Side-chain replacements in a minibinder against a bacterial tRNA-specific adenosine deaminase

The starting design is an 81-residue helical minibinder modelled against a tRNA-specific adenosine deaminase from Pseudomonadota. All structures and binding outcomes described here are computed predictions, with no experimental measurement behind them.

Target sequence: MSTEQTDQQWMRQALDLAQHAADLGEVPVGALVVLDGQIIGRGWNRPITGHDPCAHAEVIALREAALAVQNYRLVNADLYVTLEPCMMCAGAIVHARIRRVIYGALEPKAGALSVSFKRSRWRISITSPT

Starting design: SAEAAEEAKEQRYRAELLSIAERFLPSGQMSRRQVLNFAWLMASVLMKSEESAERAFRRFLRRFRARFGEGNDEDDEGAAQ

Co-folded model of the target and the binder:
């Protein structure tokens, strides 16, 4: 199975989590952390229902993943998320040493919108700080 | 049929995305850019080809603009969730 087909399968599962958030009256954000071909963390957006301004899908998925591997550094893990991470979540992603972030974004040639960020494609490469 | 199933998928996709937009745009919980990015992601994952994904997204976008105006679909950079 190609990398694109695998990323699509993971993103489909992230979309299922996003739908769960929407069903609960939350903004539809779902996130997965994947390491070595396995999901090690899942999250859906719930700051309203959880009364927690930090309860974004990404943060919840990162926390679950860190508990699963008993390490806050998730080296070589990929994060799949249905919306572009906000500034808070981007900080958490960097601290977690996430290898790749895959998120939905319009491509310039899709014809619907011009992309306002030069790097706002479906992926952000993140390098861990030393 | 396969054609009827794909058309039914597109109709559900469009209805769902318009419902999301109606719920979260007026409250400011989602920006226009976030709605459109999510809509494209759903189309690209849900539809069986790039052509059908692009058609589904274009048809949604037409309805979206008719309902929420022609605003700058890129101009919500920095909007918070």
């Amino acid at each position: 199975m190609s990398t694109e087909q695998t990323d699509q399968q993971w993103m489909r599962q992230a979309l299922d989590l996003a739908q769960h958030a929407a069903d609960l009256g939350e903004v539809p954000v779902g996130a997965l952390v994947v390491l070595d071909g396995q999901i090690i963390g899942r999250g859906w957006n719930r700051p309203i229902t959880g009364h927690d301004p930090c309860a974004h899908a990404e943060v919840i998925a990162l926390r679950e993943a860190a508990l699963a591997v008993q390490n806050y550094r998730l080296v070589n893990a990929d994060l799949y998320v249905t919306l572009e991470p906000c500034m808070m979540c981007a900080g958490a992603i960097v601290h977690a040493r996430i290898r790749r972030v895959i998120y939905g974004a319009l491509e310039p040639k899709a014809g619907a919108l011009s992309v306002s960020f030069k790097r706002s494609r479906w992926r952000i490469s993140i390098t861990s700080p030393t | 049929s396969a054609e009827a199933a794909e058309e039914a998928k597109e109709q559900r996709y469009r209805a769902e995305l318009l419902s999301i937009a109606e719920r979260f745009l007026p409250s400011g919980q989602m920006s226009r850019r976030q709605v459109l990015n999510f809509a494209w992601l759903m189309a690209s994952v849900l539809m069986k080809s790039e052509e059908s994904a692009e058609r589904a997204f274009r048809r949604f976008l037409r309805r979206f603009r008719a309902r929420f105006g022609e605003g700058n679909d890129e101009d919500d950079e920095g909007a918070a969730q």

The binder's second helix forms the middle of the interface, where F38, L41, M42 and V45 gather around target L15, and N37 hydrogen bonds to the backbone of target L106. To one side, binder I20, F24 and M30 cover the target loop running from G25 to P28, while E16 and R23 form hydrogen bonds with the helix that precedes it. To the other, binder W40 and F57 rest on target L106. Each design below makes one replacement in the parent sequence, meaning the best sequence up to that point, and is compared with it.

1. I20V lowers the predicted affinity. In the first helix of the binder, I20 lies against target P28, whereas valine, one carbon shorter, only grazes the proline. The pose shifts and binder N37 gains packing against target L106, but this apparently does not make up for the lost reach. The starting design remains the parent sequence.

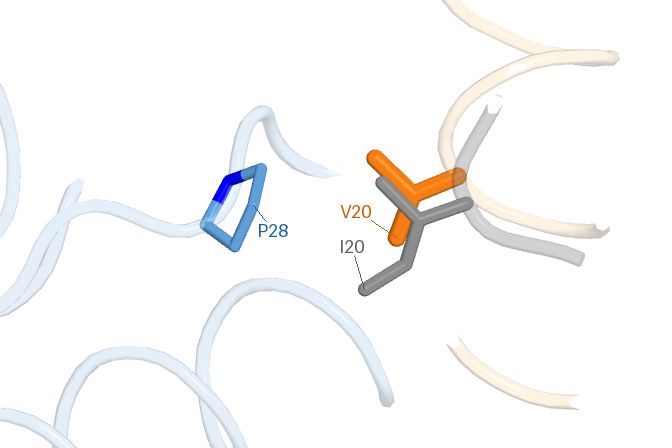
The I20V replacement beside target P28, with the old side chain in gray, the new one in orange and target residues in blue. In every panel, a dashed line is a polar contact in that particular model; some don't hold up in repeat predictions, and the text doesn't count them.

2. The R33Y variant looks like neither a better nor a worse binder than the parent sequence in the prediction. R33, in the second helix, has only marginal contact with target E84; the tyrosine lies against target L106 and hydrogen bonds to its backbone. As the binder shifts, its Q34 and N37 gain contacts, but F38, L41 and F57 lose their packing with target T82, M11 and L106, respectively. Gains and losses plausibly cancel, and R33 stays.

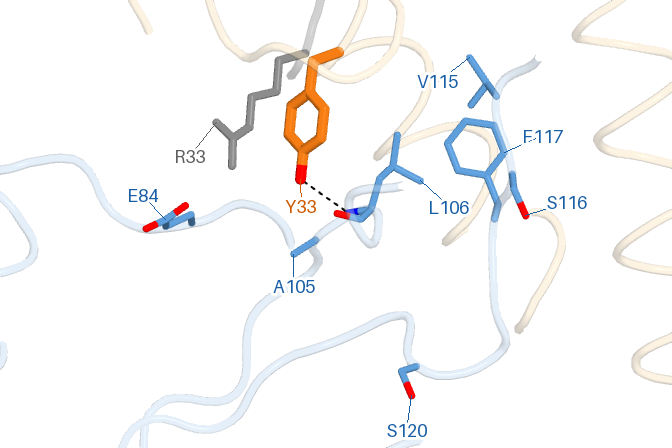
The R33Y replacement, with target residues including E84, A105 and L106.

3. The L41K variant is rejected, with far weaker predicted binding. Binder L41 extends from the second helix into a largely nonpolar patch formed by target M11, L15 and T82. With lysine, no reliable bound arrangement emerges, so its contacts cannot be described. The cost of burying a charge in this patch is a likely explanation.

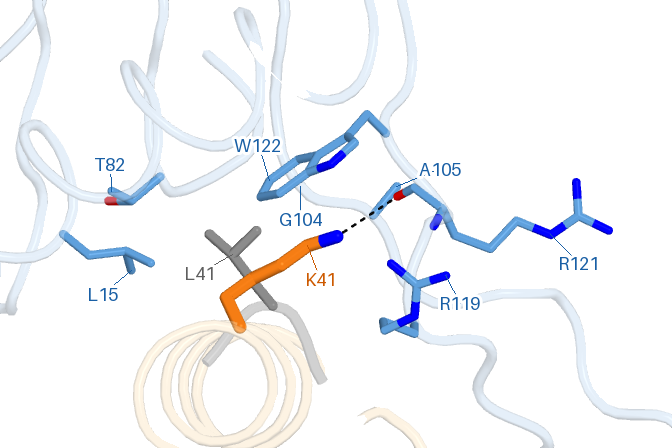
The L41K replacement, with target residues including L15, T82 and G104.

4. The F38L variant is predicted to bind the target better. The phenylalanine, also in the second helix, touches target L15, A18, P28 and T82, and the leucine retains only P28. Elsewhere, binder Q34 now meets target L83 and binder W40 meets target K118. The smaller side chain may let the helix settle more comfortably, an advantage that its own contacts would not reveal. F38L enters the parent sequence.

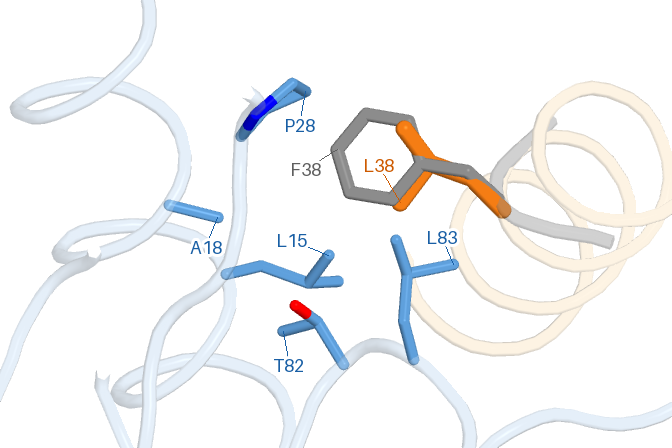
The F38L replacement among target L15, A18, P28, T82 and L83.

5. Carrying D73N, the binder forms a predicted interaction that matches that of the parent sequence. D73, in the binder's C-terminal tail, by now only brushes target L113, and the neutral asparagine makes no lasting contact. Packing of binder W40 on target K118 and of binder V45 on target M11 also lapses, without evident cost. The replacement is not retained.

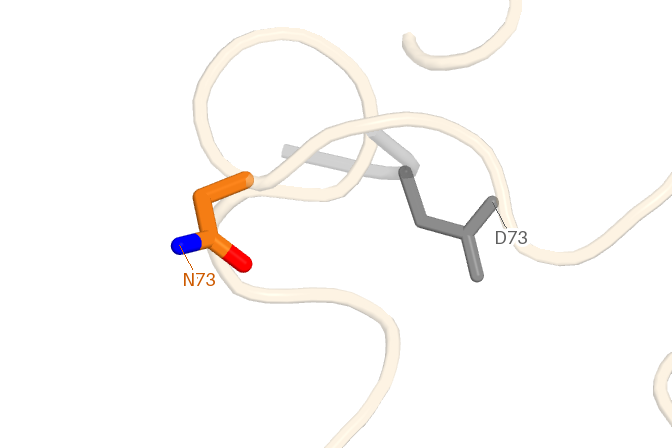
The D73N replacement, with the old binder overlaid on the new pose and no target residue near enough to be drawn.

6. The binder with N37Q is expected to perform on a par with the parent sequence. From the second helix, N37 contacts target A105 and hydrogen bonds to the backbone of L106. The longer glutamine gives up both interactions and lies against L106 instead, while binder R33 gains a salt bridge to target E84. The hydrogen bond thus appears dispensable, at least when other contacts form. N37 stays.

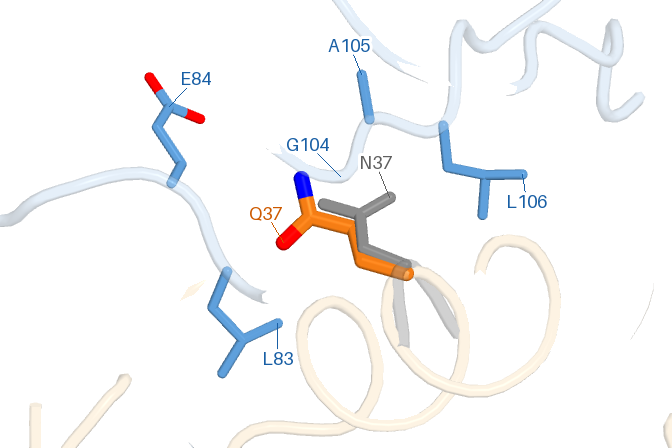
The N37Q replacement, with target residues including E84, A105 and L106.

7. E74Q leaves the predicted affinity essentially unchanged. Binder E74 is another tail residue, with only a glancing approach to target A112, and glutamine has no persistent partner. Removing a charge so far out on the periphery seems to matter little, and the parent sequence stands.

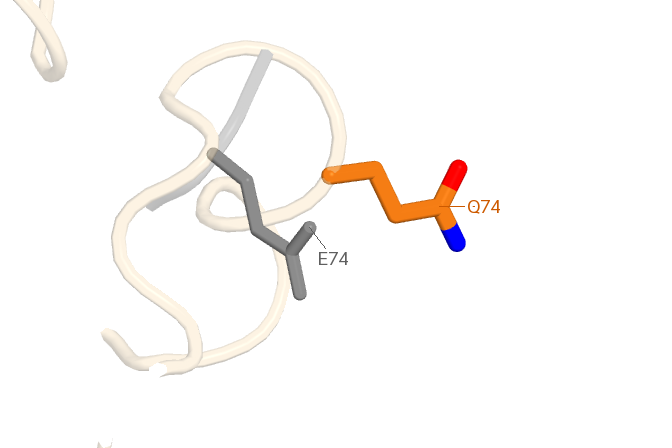
The E74Q replacement, with the old binder overlaid on the new pose and no target residue within drawing range.

8. The L46D variant looks like a better binder than the parent sequence in the model. L46, toward the end of the second helix, scarcely reaches target R12, whereas aspartate forms a salt bridge with it. The design loses the hydrogen bonds from binder E16 to target Q19 and from the binder V45 backbone to R12, along with the packing of binder W40 on target K118. Pairing the arginine with an opposite charge seems to outweigh these losses, and L46D is carried forward alongside F38L.

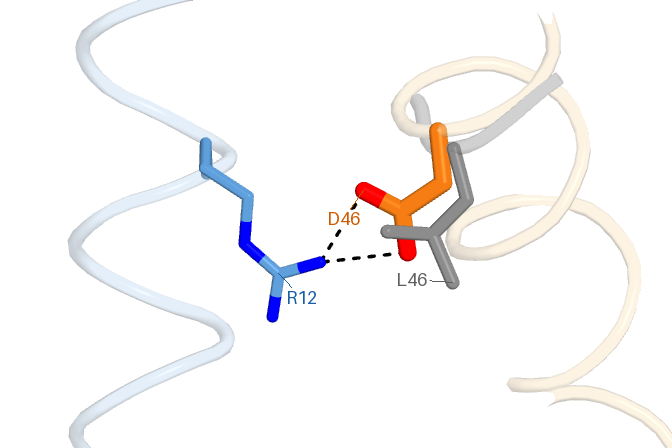
The L46D replacement beside target R12.

9. The A80S variant brings neither gain nor loss in predicted binding. Near the end of the binder's tail, A80 makes slight contact with target H56. Serine adds a hydroxyl group but finds no stable partner for it, so the alanine is kept.

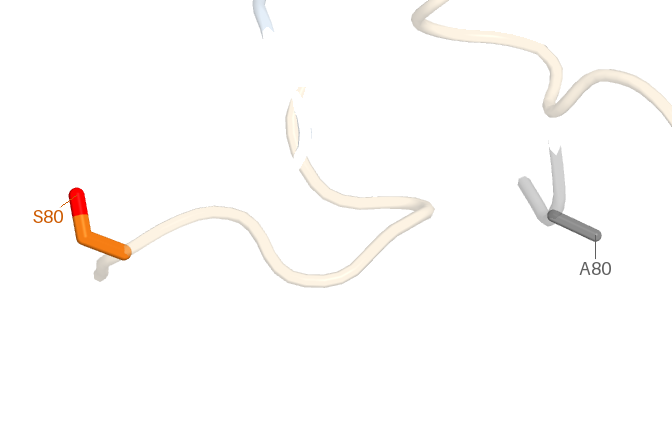
The A80S replacement, with the old binder overlaid on the new pose and no target residue close enough to appear.

10. The E16Y variant binds the target better, according to the prediction. In the current parent sequence, E16 of the first helix has lost its hydrogen bond and hardly touches target Q19. Tyrosine packs against that glutamine, and its broad ring probably covers this part of the target helix more effectively than a flexible carboxylate side chain. The parent sequence becomes E16Y/F38L/L46D.

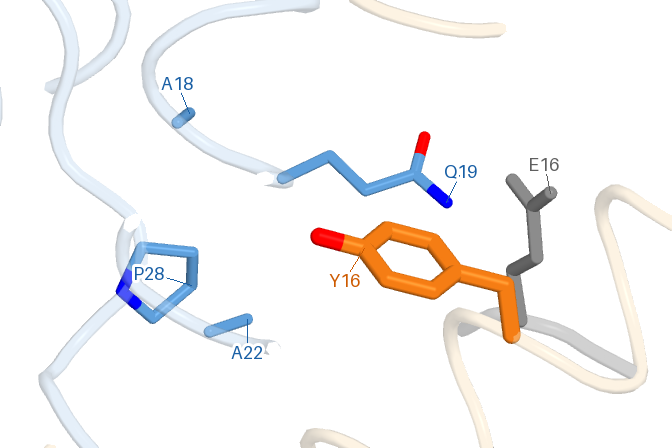
The E16Y replacement, with target A18, Q19, A22 and P28.

11. With Q81M, the computed interaction is about as strong as that of the parent sequence. The binder's terminal glutamine rests on target H56; methionine reaches target V27 and V29 and makes a backbone hydrogen bond to H56. These additions bring no evident benefit, perhaps because holding a mobile chain end in place has its own cost. Q81 stays.

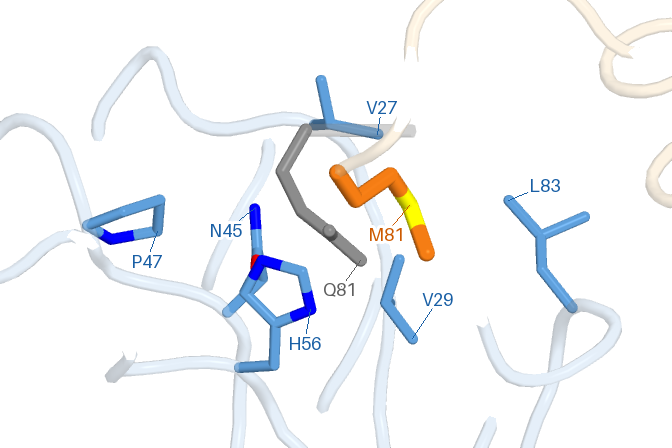
The Q81M replacement, with target residues including V27, V29 and H56.

12. The binder with L41F is predicted to underperform the parent sequence by a wide margin. Binder L41 at this stage contacts target M11, L15, T82 and G104, and phenylalanine keeps all of these while adding W122. The contacts alone therefore do not explain the result, although the rigid ring may be too bulky for the site. Together with L41K, this suggests that both shape and nonpolar character matter here. The leucine is retained.

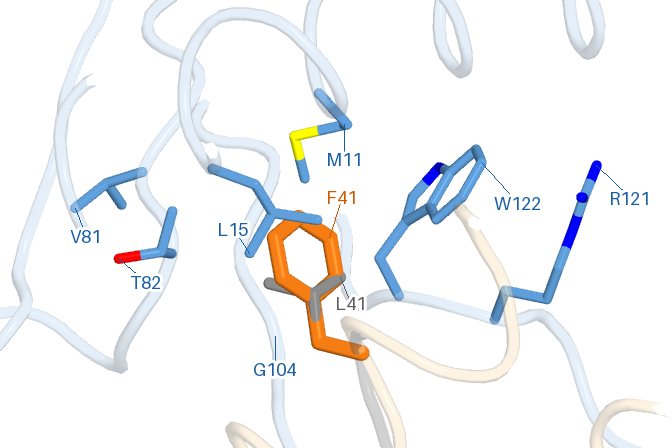
The L41F replacement, with target residues including M11, L15, T82, G104 and W122.

13. F24R reduces the predicted affinity. At the end of the first helix, F24 lies across target G25, E26, V27 and P28. Arginine exchanges that packing for hydrogen bonds to the backbone of G25 and E26. Binder R23 loses its hydrogen bond to target A22, while binder Y16 and E54 gain packing with target A22 and F117, respectively. Polar bonds that compete with water appear to be a poor substitute for an aromatic cover on this loop, and F24 stays.

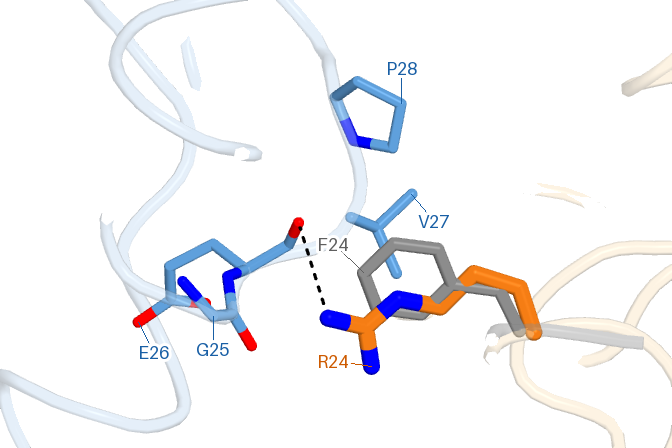
The F24R replacement at target G25, E26, V27 and P28.

14. The N37L variant looks, by prediction, like a worse binder than the parent sequence. Leucine packs against target A105 and L106 but cannot make the asparagine's hydrogen bond to the L106 backbone, and binder L41 loses contact with target G104. Since the tolerated N37Q also lacks that bond, its loss is unlikely to be the whole explanation. A polar amide may simply suit this stretch of target backbone better than a branched hydrocarbon. N37 is kept.

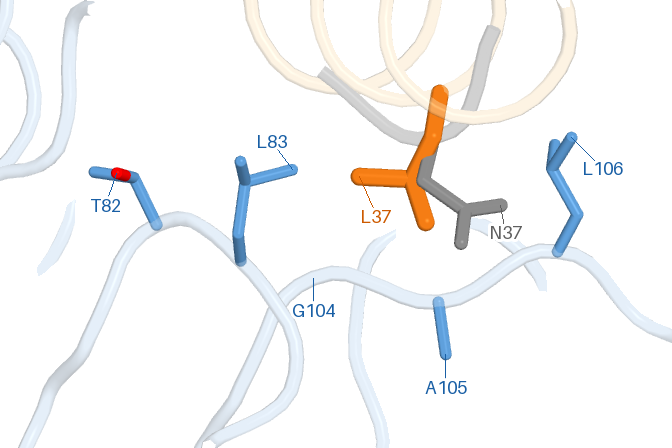
The N37L replacement, with target residues including G104, A105 and L106.

15. The E74R variant offers no predicted advantage or penalty. The tail glutamate, now just skimming target P108, gives way to an arginine with no consistent contact. Acidic, neutral and basic side chains thus behave alike at this position, as expected for a residue facing mostly solvent. The parent sequence is unchanged.

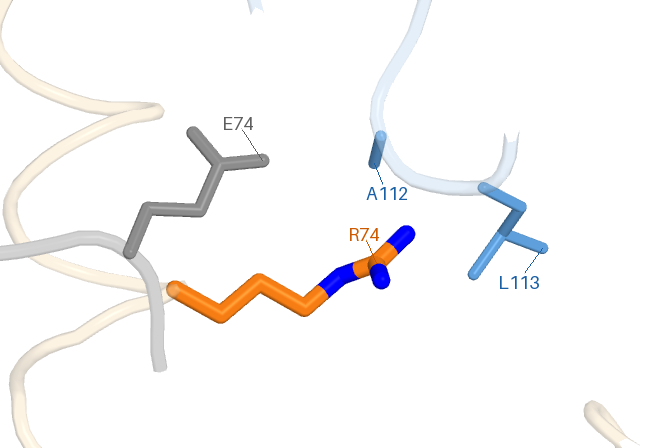
The E74R replacement near target A112 and L113, with the old binder overlaid on the new pose.

16. The F24W variant is computed to bind the target about as well as the parent sequence. Tryptophan preserves the packing on target G25, E26 and V27 and exchanges P28 for I48. Binder Y16 gains target A22, but binder R23 loses its hydrogen bond to that residue, binder L38 leaves P28, and binder R33 comes close to the like charge of target R123. Set against F24R, the result suggests that the loop favors an aromatic ring, with no net reward for a larger one. F24 remains.

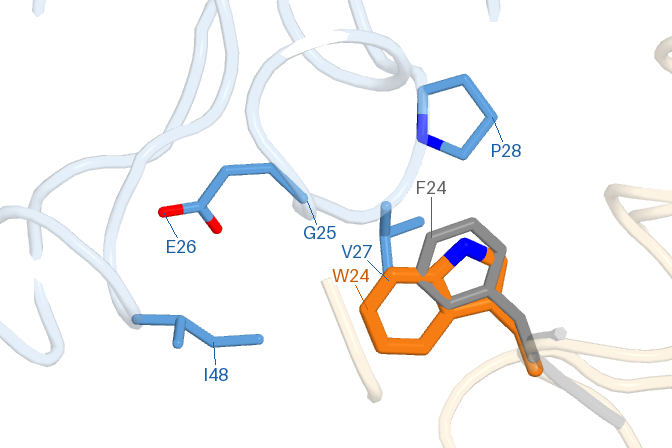
The F24W replacement, with target G25, E26, V27, P28 and I48.

17. Carrying L61V, the binder forms an interaction predicted to equal that of the parent sequence. L61, in the third helix, has no regular contact with the target, and valine only just reaches target V115. The position seems to contribute little to the interface, and the replacement is not adopted.

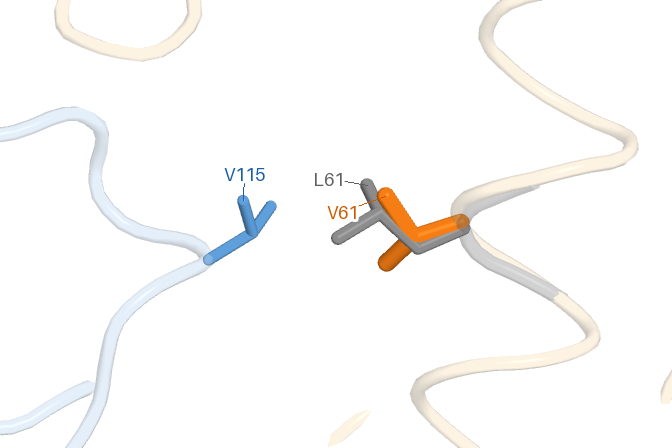
The L61V replacement near target V115.

The best design overall is E16Y/F38L/L46D, which has a confidently modelled interface and is predicted to bind far better than the starting design.

Final sequence: SAEAAEEAKEQRYRAYLLSIAERFLPSGQMSRRQVLNLAWLMASVDMKSEESAERAFRRFLRRFRARFGEGNDEDDEGAAQ

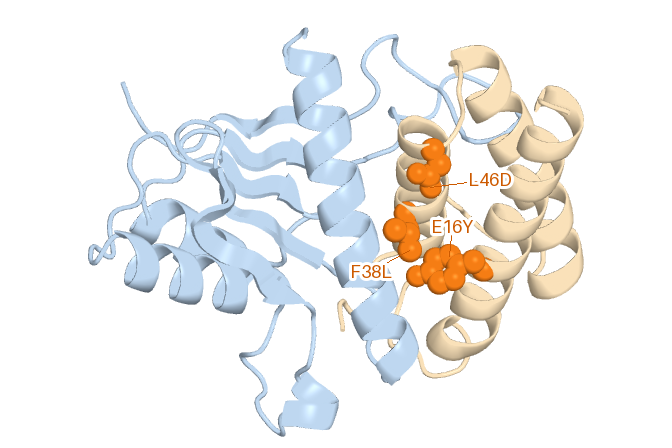
The whole final complex, with the target in pale blue, the binder in pale orange and the side chains that differ from the start as orange spheres.

For this target, the predictions favor a nonpolar core of carefully limited size on the binder's second helix. Leucine at 41 fits against target M11, L15, T82 and G104, flanked by binder M42 and V45, and leucine is preferred to phenylalanine at 38. The target's G25 to P28 loop is best covered by an aromatic ring at binder position 24 and the full reach of isoleucine at 20. Around this core, the models favor aspartate at 46 opposite target R12, tyrosine at 16 against target Q19, and an amide side chain at 37 beside target L106. Binder W40 and F57 also pack against target L106 and F117, although neither is tested by replacement.

The predictions argue against lysine or phenylalanine at 41 above all, and also against valine at 20, arginine at 24 and leucine at 37. The replacements tried at 33, at 61 and in the tail make little difference, and additional contacts do not by themselves signal stronger predicted binding.